Mutating a minibinder against a DUF3293 domain-containing protein

The target was a DUF3293 domain-containing protein from an unclassified Thioalkalivibrio.

Target sequence: MLLRIGQRDPRLEAAVQAQGVKQASLLTAWNPRSDPLPEPENRARQARLERELAQAGWRCWPTVHRDPAGRWADEPGCCVLGMGAAELDTWMVGFDQNAAVVIEPPGTPRLVWHPALRSAG

Starting binder sequence: IRVYPVDADDDVTIELPGVTVELDPDDEGPRVVPLDDDGPAVLVFPRRDGRVYYAVVEIEVRPR

Predicted complex (target, then binder):
């Protein structure tokens, strides 16, 4: 299933709702702070993210984060079922990710910035 | 998800494939701009930490 920011996908929304959750978060451990790392290091980071999510009791679906313009290579990631924006902040900080995505059906997927990059509130 | 900082001193306008995005330094919200061919949206944010950021995001989800 394909997710694009600002576009609803009823099939993706239904799949998330069928898991008995009202939200999900999409996160990668790849290239912290958008700084490219060697692939073996990125793979180790992603394995750590997946292990820690499982240890904390989260169920995940695999994702692939893509650049359709072809400027950067695909990045593996996780769709974390049930995770909302508040929990996502902790995981973004822990893995040094500038942004992630939240799905809250019904609605469009939205980008969530790392707390250090947000406006003062 | 990969995001790219843009030097705020140099760019009022970002040129991307099929679209030109005009920056507003007073805009504090994200902006979603469709790319050509119904491609992924471009998100452009006003300055934070003295920088402006954009992202091109398309995510394949593989439910199990």
């Amino acid at each position: 299933m394909l997710l694009r920011i600002g576009q609803r996908d009823p099939r993706l929304e239904a799949a998330v709702q069928a898991q008995g959750v009202k939200q999900a978060s999409l996160l990668t451990a790849w290239n912290p702070r958008s700084d490219p790392l060697p692939e073996p290091e990125n793979r180790a980071r992603q394995a750590r993210l997946e292990r820690e999510l499982a240890q904390a009791g989260w169920r995940c679906w695999p994702t692939v984060h893509r650049d359709p313009a072809g400027r950067w290579a695909d990045e593996p990631g996780c769709c974390v079922l049930g995770m909302g924006a508040a929990e996502l902040d902790t995981w973004m900080v822990g893995f040094d990710q500038n942004a992630a995505v939240v799905i809250e059906p019904p609605g469009t997927p939205r980008l969530v910035w790392h707390p250090a990059l947000r406006s003062a509130g | 998800i990969r995001v790219y900082p843009v030097d705020a001193d140099d760019d009022v306008t970002i040129e991307l494939p099929g679209v030109t995005v005009e920056l507003d330094p007073d805009d504090e919200g994200p902006r979603v701009v469709p790319l050509d061919d119904d491609g992924p949206a471009v998100l452009v944010f006003p300055r934070r930490d003295g920088r402006v950021y954009y992202a091109v995001v398309e995510i394949e989800v593989r439910p199990r």

Every structure here was computed, and every verdict on binding came from a prediction about the interface, not from a measurement.

1. We begin with p.Gly39Tyr, which ranked about level with the starting design, our first baseline. The binder's Gly39, in its fifth strand, had only grazed target Arg4 and Gln7, and the tyrosine merely brushed Arg4. Elsewhere, binder Tyr4 reached target Arg71 and binder Pro40 reached target Arg4, but the new ring apparently found little to hold. The mutation was dropped.

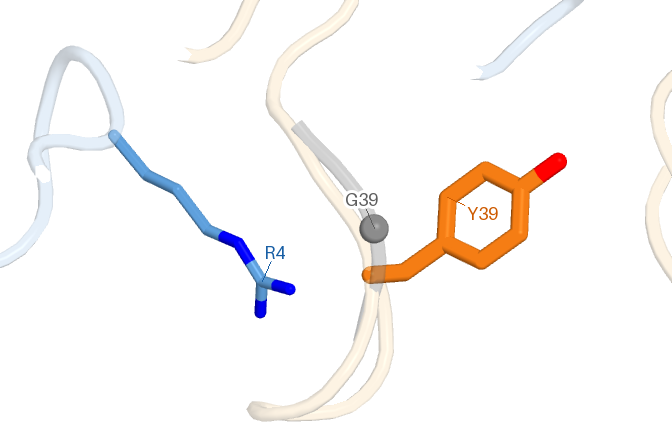
The p.Gly39Tyr site beside target Arg4, with the old side chain in gray, the new one in orange and target residues in blue. Only one of the repeated predictions is pictured each time, with dashes for its possible hydrogen bonds; the text goes by what most predictions agree on, which may be fewer bonds.

2. Next came p.Tyr4Trp/p.Phe45Trp/p.Pro46Leu/p.Asp49Asn, and predicted affinity rose. The binder's aromatic residue at position 4 switched from target Trp72 to Arg71. In the fifth strand, Trp45 only skimmed target Trp113, where Phe45 had rested, while Leu46 packed against Trp113 and Leu117, which Pro46 had not reached. Binder position 49, in a loop, stayed clear of the target. Binder Leu35 also settled onto target Pro68 and Ala69, though some other contacts were lost. The new hydrophobic packing plausibly helped, but no single mutation could be credited. All four entered the baseline.

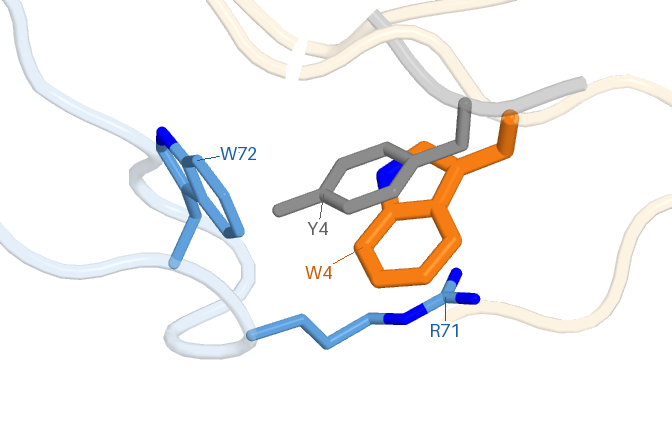
The p.Tyr4Trp site with target Arg71 and Trp72.

3. The charge reversal p.Glu58Lys left predicted affinity essentially unchanged. In the binder's seventh strand, Glu58 had formed a salt bridge with target Arg4. Lysine gave that up but kept the packing against target Leu2 and Pro68 and the backbone hydrogen bond to Arg66. This suggested that the salt bridge was dispensable as long as the strand stayed in place. Glu58 was retained.

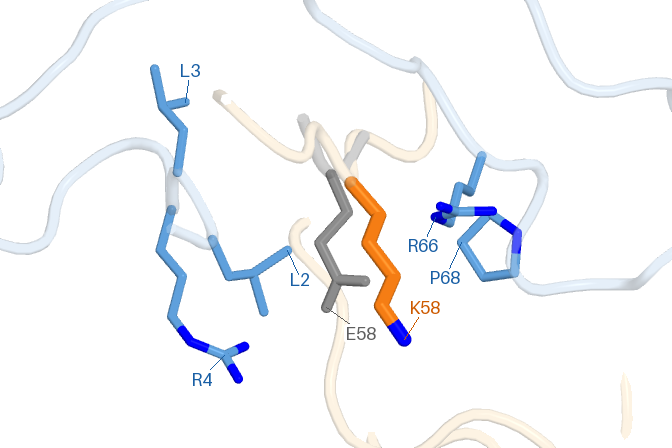
The p.Glu58Lys site among target Leu2, Arg4, Arg66 and Pro68.

4. With p.Pro63Tyr, the predicted effect was neutral. Near the binder's C terminus, Pro63 had lain against target Met1 and Trp61, and tyrosine kept both while extending to Ala15. Meanwhile binder Val61 lost target Cys79, and binder Arg64 lost target Trp61. Gain and loss may have cancelled, and the baseline stood.

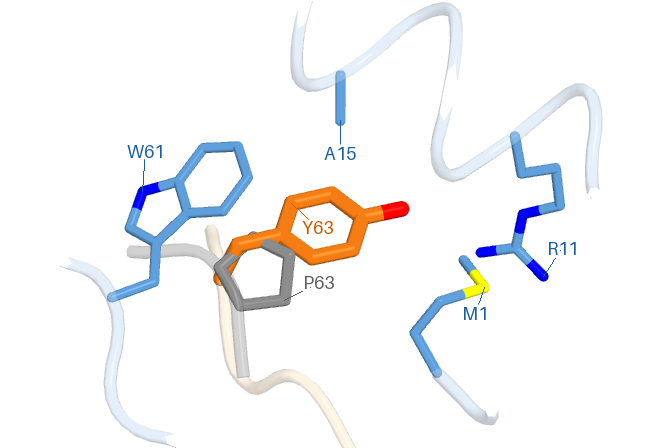
The p.Pro63Tyr site with target Met1, Ala15 and Trp61.

5. The combination p.Val3Ser/p.Glu58Gln/p.Val61Tyr/p.Arg64Ile was predicted to destabilize the complex severely. No reliable bound structure emerged, so we have only the old contacts to go on. Binder Val3 had packed against target Asn98 and Trp113, Glu58 had paired with target Arg4, and Arg64 had leaned on target Trp61. Binder Val61 had nestled among target Leu12, Trp61, Thr63 and Cys79. A tyrosine may have been too large there, or serine too small and polar at position 3, but the causes could not be separated. The set was discarded.

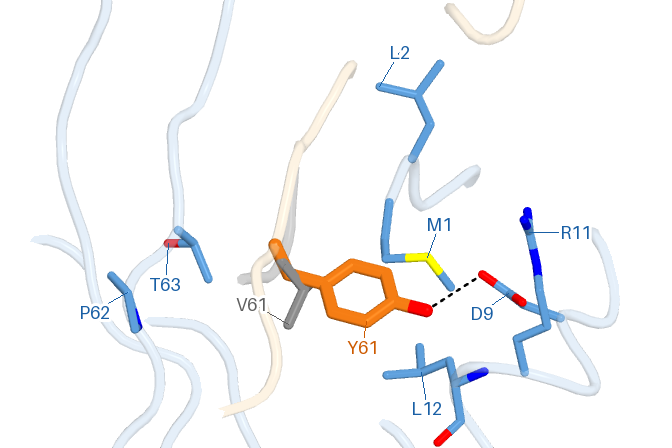
The p.Val61Tyr site with target Met1, Leu12, Pro62 and Thr63.

6. For p.Arg2Gly/p.Leu35Ile/p.Glu58Asp/p.Pro63Leu, predicted affinity fell steeply, and again the binder could not be placed with confidence. Its Arg2 had lain on target Trp72 and hydrogen-bonded to the backbone of Ser34; glycine has no side chain to do either. The other mutations altered residues touching target Pro68 and Ala69 (binder Leu35), Leu2, Arg4 and Pro68 (binder Glu58), and Met1 and Trp61 (binder Pro63). Positions 58 and 63 had each tolerated a different substitution, which hinted at the other two without settling the matter. None was kept.

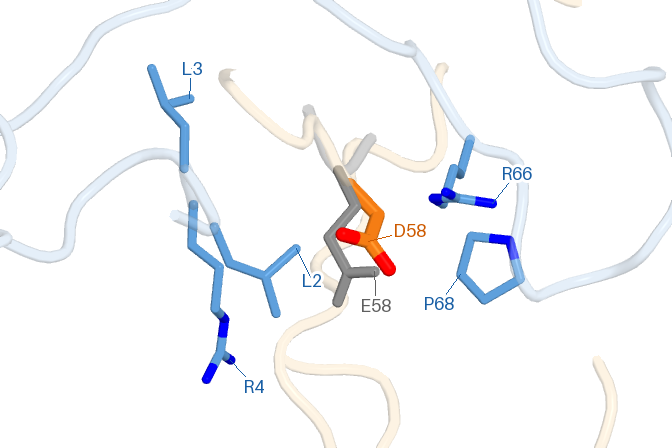
The p.Glu58Asp site among target Leu2, Arg4, Arg66 and Pro68.

7. The single mutation p.Glu60Pro ranked far worse than the baseline and left no trustworthy model of the complex. Binder Glu60 had made a backbone hydrogen bond with target Val64 and a salt bridge with Arg66. Proline has neither a charge nor an amide hydrogen, and its ring restricts the backbone. It probably disrupted the pairing between binder and target strands, although the lost salt bridge may have contributed. Glu60 stayed.

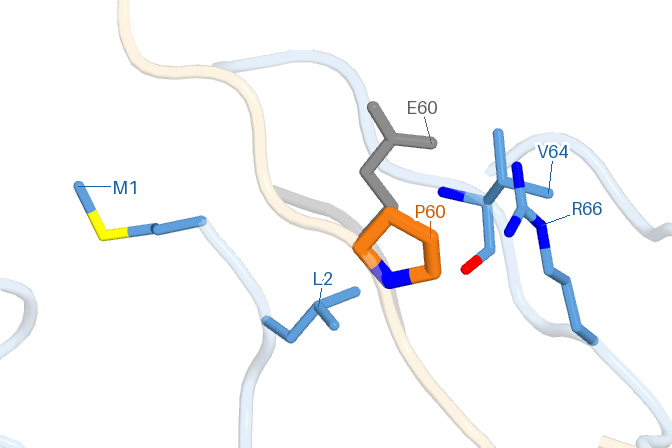
The p.Glu60Pro site with target Val64 and Arg66.

8. Trimming a side chain with p.Leu35Ala had a negative predicted effect. From the binder's fourth strand, Leu35 had covered Pro68 and Ala69 in a target loop, and alanine made no lasting contact. Binder Ala41 also came off Pro68, and binder Val44 off target Ile5. A methyl group was presumably too short to shield this nonpolar patch, and leucine was kept.

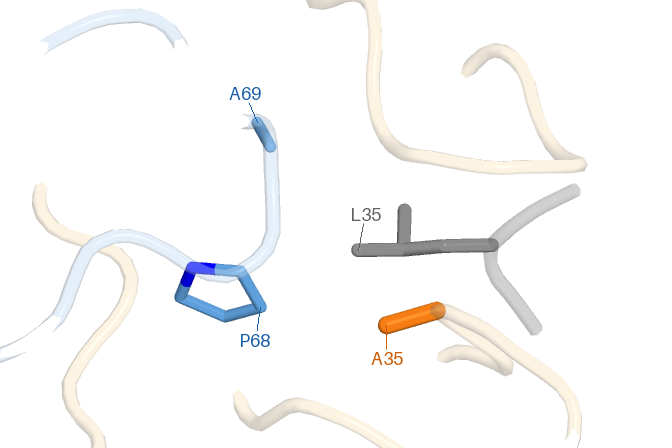
The p.Leu35Ala site with target Pro68 and Ala69.

9. The variant p.Val61Gln was predicted to bind much worse, with no dependable bound arrangement. Binder Val61 had hydrogen-bonded through its backbone to target Met1 while its side chain sat among Leu12, Trp61, Thr63 and Cys79. Glutamine is longer and carries a polar amide, which is costly to bury. Together with the tyrosine in round 5, this suggested a pocket suited to something small and hydrophobic. The baseline kept its valine.

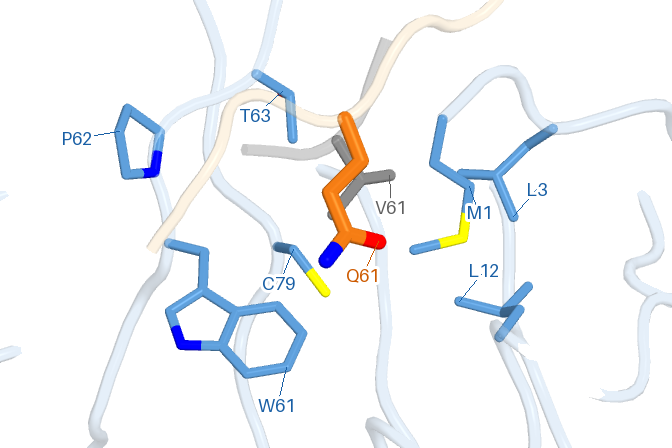
The p.Val61Gln site among target Leu12, Trp61, Thr63 and Cys79.

10. With p.Leu35Met, the design ranked worse. Like alanine, methionine failed to hold the binder's contact with target Pro68 and Ala69. Binder Asp38 and Gly39 gained hydrogen bonds to target Arg4 and Gln7, but binder Ile1 lost its bond to target Glu75, and binder Val44 left target Ile5. Since methionine is both long and hydrophobic, leucine's branched shape seemed to matter as well as its reach. Leu35 remained.

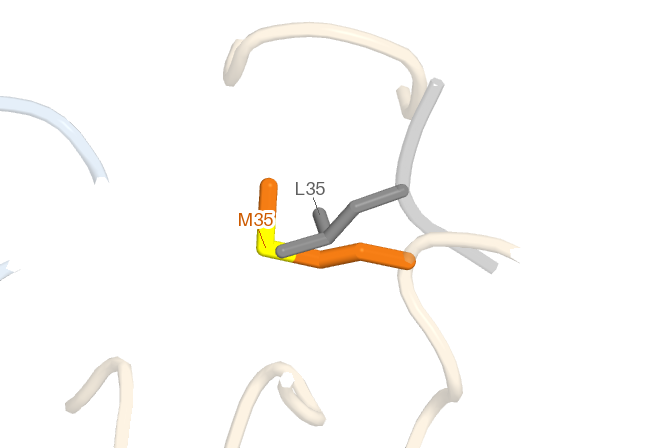
The p.Leu35Met site, with the old binder laid onto the new pose and no target residue near enough to be drawn.

11. The mutation p.Thr20Glu was predicted to stabilize the complex. Position 20 lay in the binder's third strand, and neither threonine nor glutamate touched the target consistently. The contacts therefore offered no explanation, and an effect on the binder's fold or overall charge could only be guessed at. Glu20 joined the baseline.

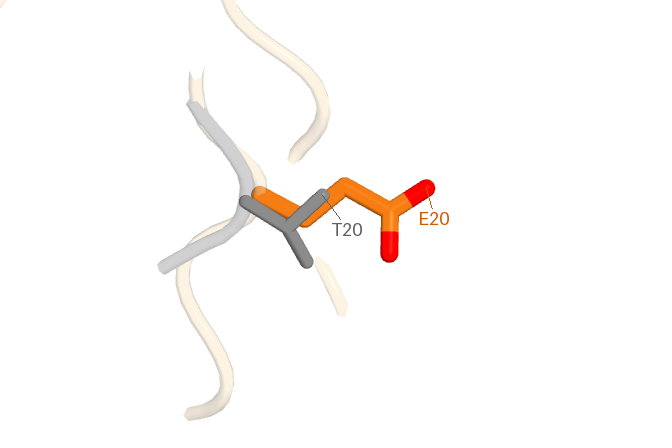
The p.Thr20Glu site, with no target residue near enough to be drawn.

12. After p.Arg48Ala, the ranking hardly moved. Binder Arg48, in the fifth strand, had hydrogen-bonded to the backbone of target Ala116 and Leu117 and packed against Leu117 and Ala120. Alanine kept only a glancing touch on Leu117. These interactions near the target's C terminus apparently counted for little, perhaps because water could readily replace them. The baseline was unchanged.

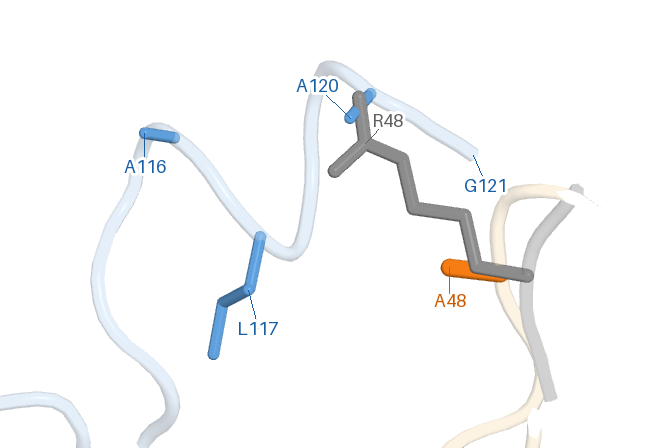
The p.Arg48Ala site with target Ala116, Leu117 and Ala120.

13. Swapping isomers with p.Leu46Ile lowered predicted affinity. Binder Leu46 had spanned target Trp113 and Leu117, whereas isoleucine reached only Trp113. Binder Arg48 also lost target Ala120, though round 12 had suggested that contact was expendable. Isoleucine branches closer to the backbone, which likely kept it from covering the whole patch. Leucine stayed.

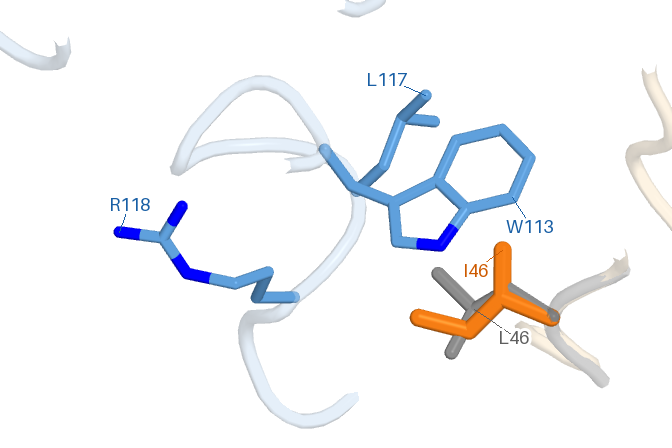
The p.Leu46Ile site with target Trp113, Leu117 and Arg118.

14. The predicted effect of p.Leu16Glu was strongly negative. In the binder's second strand, Leu16 had only brushed target Ala69 and Arg71, and glutamate formed a salt bridge with Arg71. However, binder Leu35 lost target Pro68 and Ala69, and binder Ile1 lost its hydrogen bond to target Glu75. The charge may have disturbed the binder's own packing or its seat on the target loop, outweighing the new ion pair. The mutation was rejected.

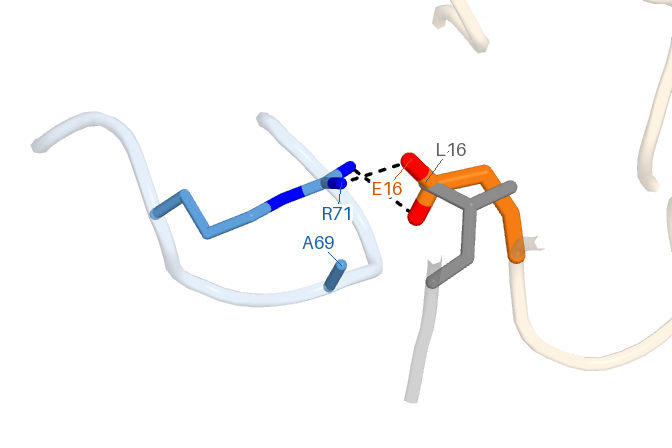
The p.Leu16Glu site with target Ala69 and Arg71.

15. The set p.Ile1Val/p.Arg2Leu/p.Val56Leu/p.Ile59Val was predicted to bind worse. Binder residue 1 still packed against target Ala99 and Ala100, but its backbone hydrogen bond moved from Glu75 to His65. Binder Leu2 kept target Trp72 while trading Ser34 and Pro36 for Arg66, Asp67 and Glu75, polar company for a leucine. Binder position 56 stayed on target Pro68. Binder Val59 kept its backbone bond to target Leu3 but no longer packed against Leu3 or Val101, as isoleucine had. An underfilled pocket was one possible cause, though the round did not isolate it. None of the four went forward.

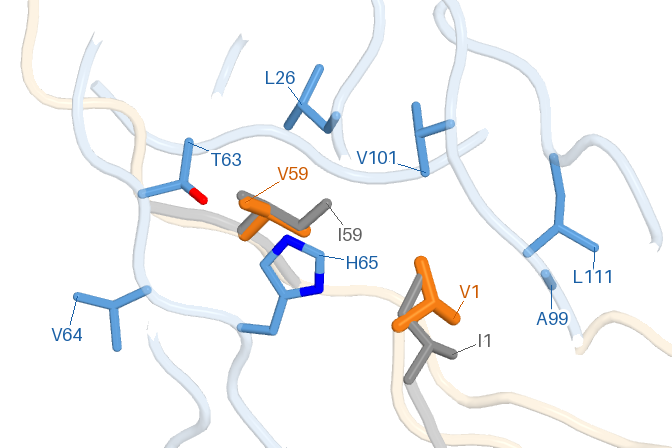
The p.Ile59Val and p.Ile1Val sites with target Leu26, Thr63, His65, Ala99 and Val101.

16. Adding one methylene group with p.Val44Ile sent predicted affinity sharply down. In the binder's fifth strand, Val44 had packed against target Ile5 and Leu111, and isoleucine kept both and added Trp113. Yet binder Val42 lost target Ile5, and binder Leu35 lost target Pro68 and Ala69. The extra bulk may have wedged neighbouring surfaces apart, at a cost that new contacts elsewhere did not repay. Val44 was retained.

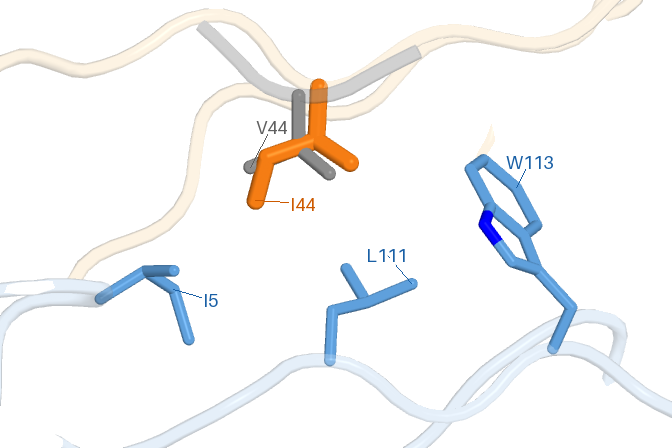
The p.Val44Ile site with target Ile5, Leu111 and Trp113.

17. Tried again on the current baseline, p.Gly39Tyr ranked better. Binder Gly39 had no lasting contact here, whereas tyrosine hydrogen-bonded to target Arg4 and packed against Pro68. Binder Pro40 gained a backbone hydrogen bond to the same arginine, and binder Ile1 reached target His65. The mutations adopted since round 1 had presumably positioned the strand so that the ring could engage. Tyr39 was kept.

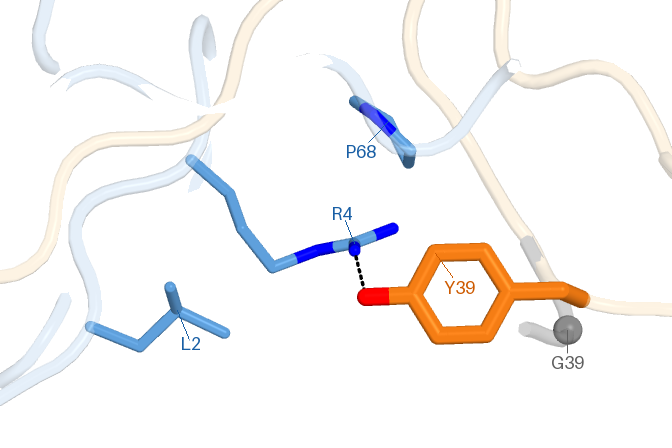
The p.Gly39Tyr site with target Leu2, Arg4 and Pro68.

That design was the best overall. It carried p.Tyr4Trp/p.Thr20Glu/p.Gly39Tyr/p.Phe45Trp/p.Pro46Leu/p.Asp49Asn, ranked far better than the start, and had a confidently predicted interface.

Final binder sequence: IRVWPVDADDDVTIELPGVEVELDPDDEGPRVVPLDDDYPAVLVWLRRNGRVYYAVVEIEVRPR

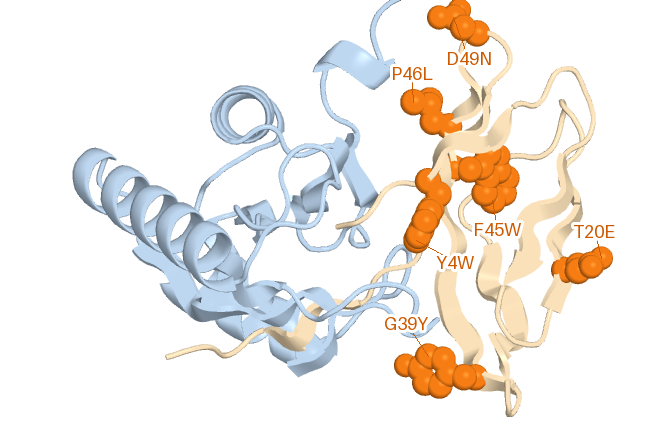
The whole final complex, with the target in pale blue, the binder in pale orange and the side chains that differ from the start as orange spheres.

So what did this target want? The predictions favored a binder strand at positions 58 to 62, paired through its backbone with target Met1, Leu3, Pro62, Val64 and Arg66. On that strand they favored a compact hydrophobic Val61 against target Leu12, Thr63 and Cys79, and glutamate over proline at 60. Binder Ile59, against target Leu26, His65 and Val101, also looked worth keeping, as did the binder's Ile1, Arg2 and Val3, though these were only changed in groups.

Around that strand, the models preferred closely fitted side chains: leucine at binder position 35 for target Pro68 and Ala69, valine at 44 for Ile5 and Leu111, and leucine at 46 for Trp113 and Leu117. Tyrosine at 39 helped once it could reach target Arg4 and Pro68, and glutamate at 20 helped for reasons unseen. Binder positions 48, 58 and 63 each tolerated a quite different side chain.

The predictions argued against proline within the paired strand, a larger polar residue at 61, extra bulk at 44 and an acid at 16. They also cautioned against treating similar hydrophobic residues as interchangeable, or prizing a new contact that came at the expense of the packing around it.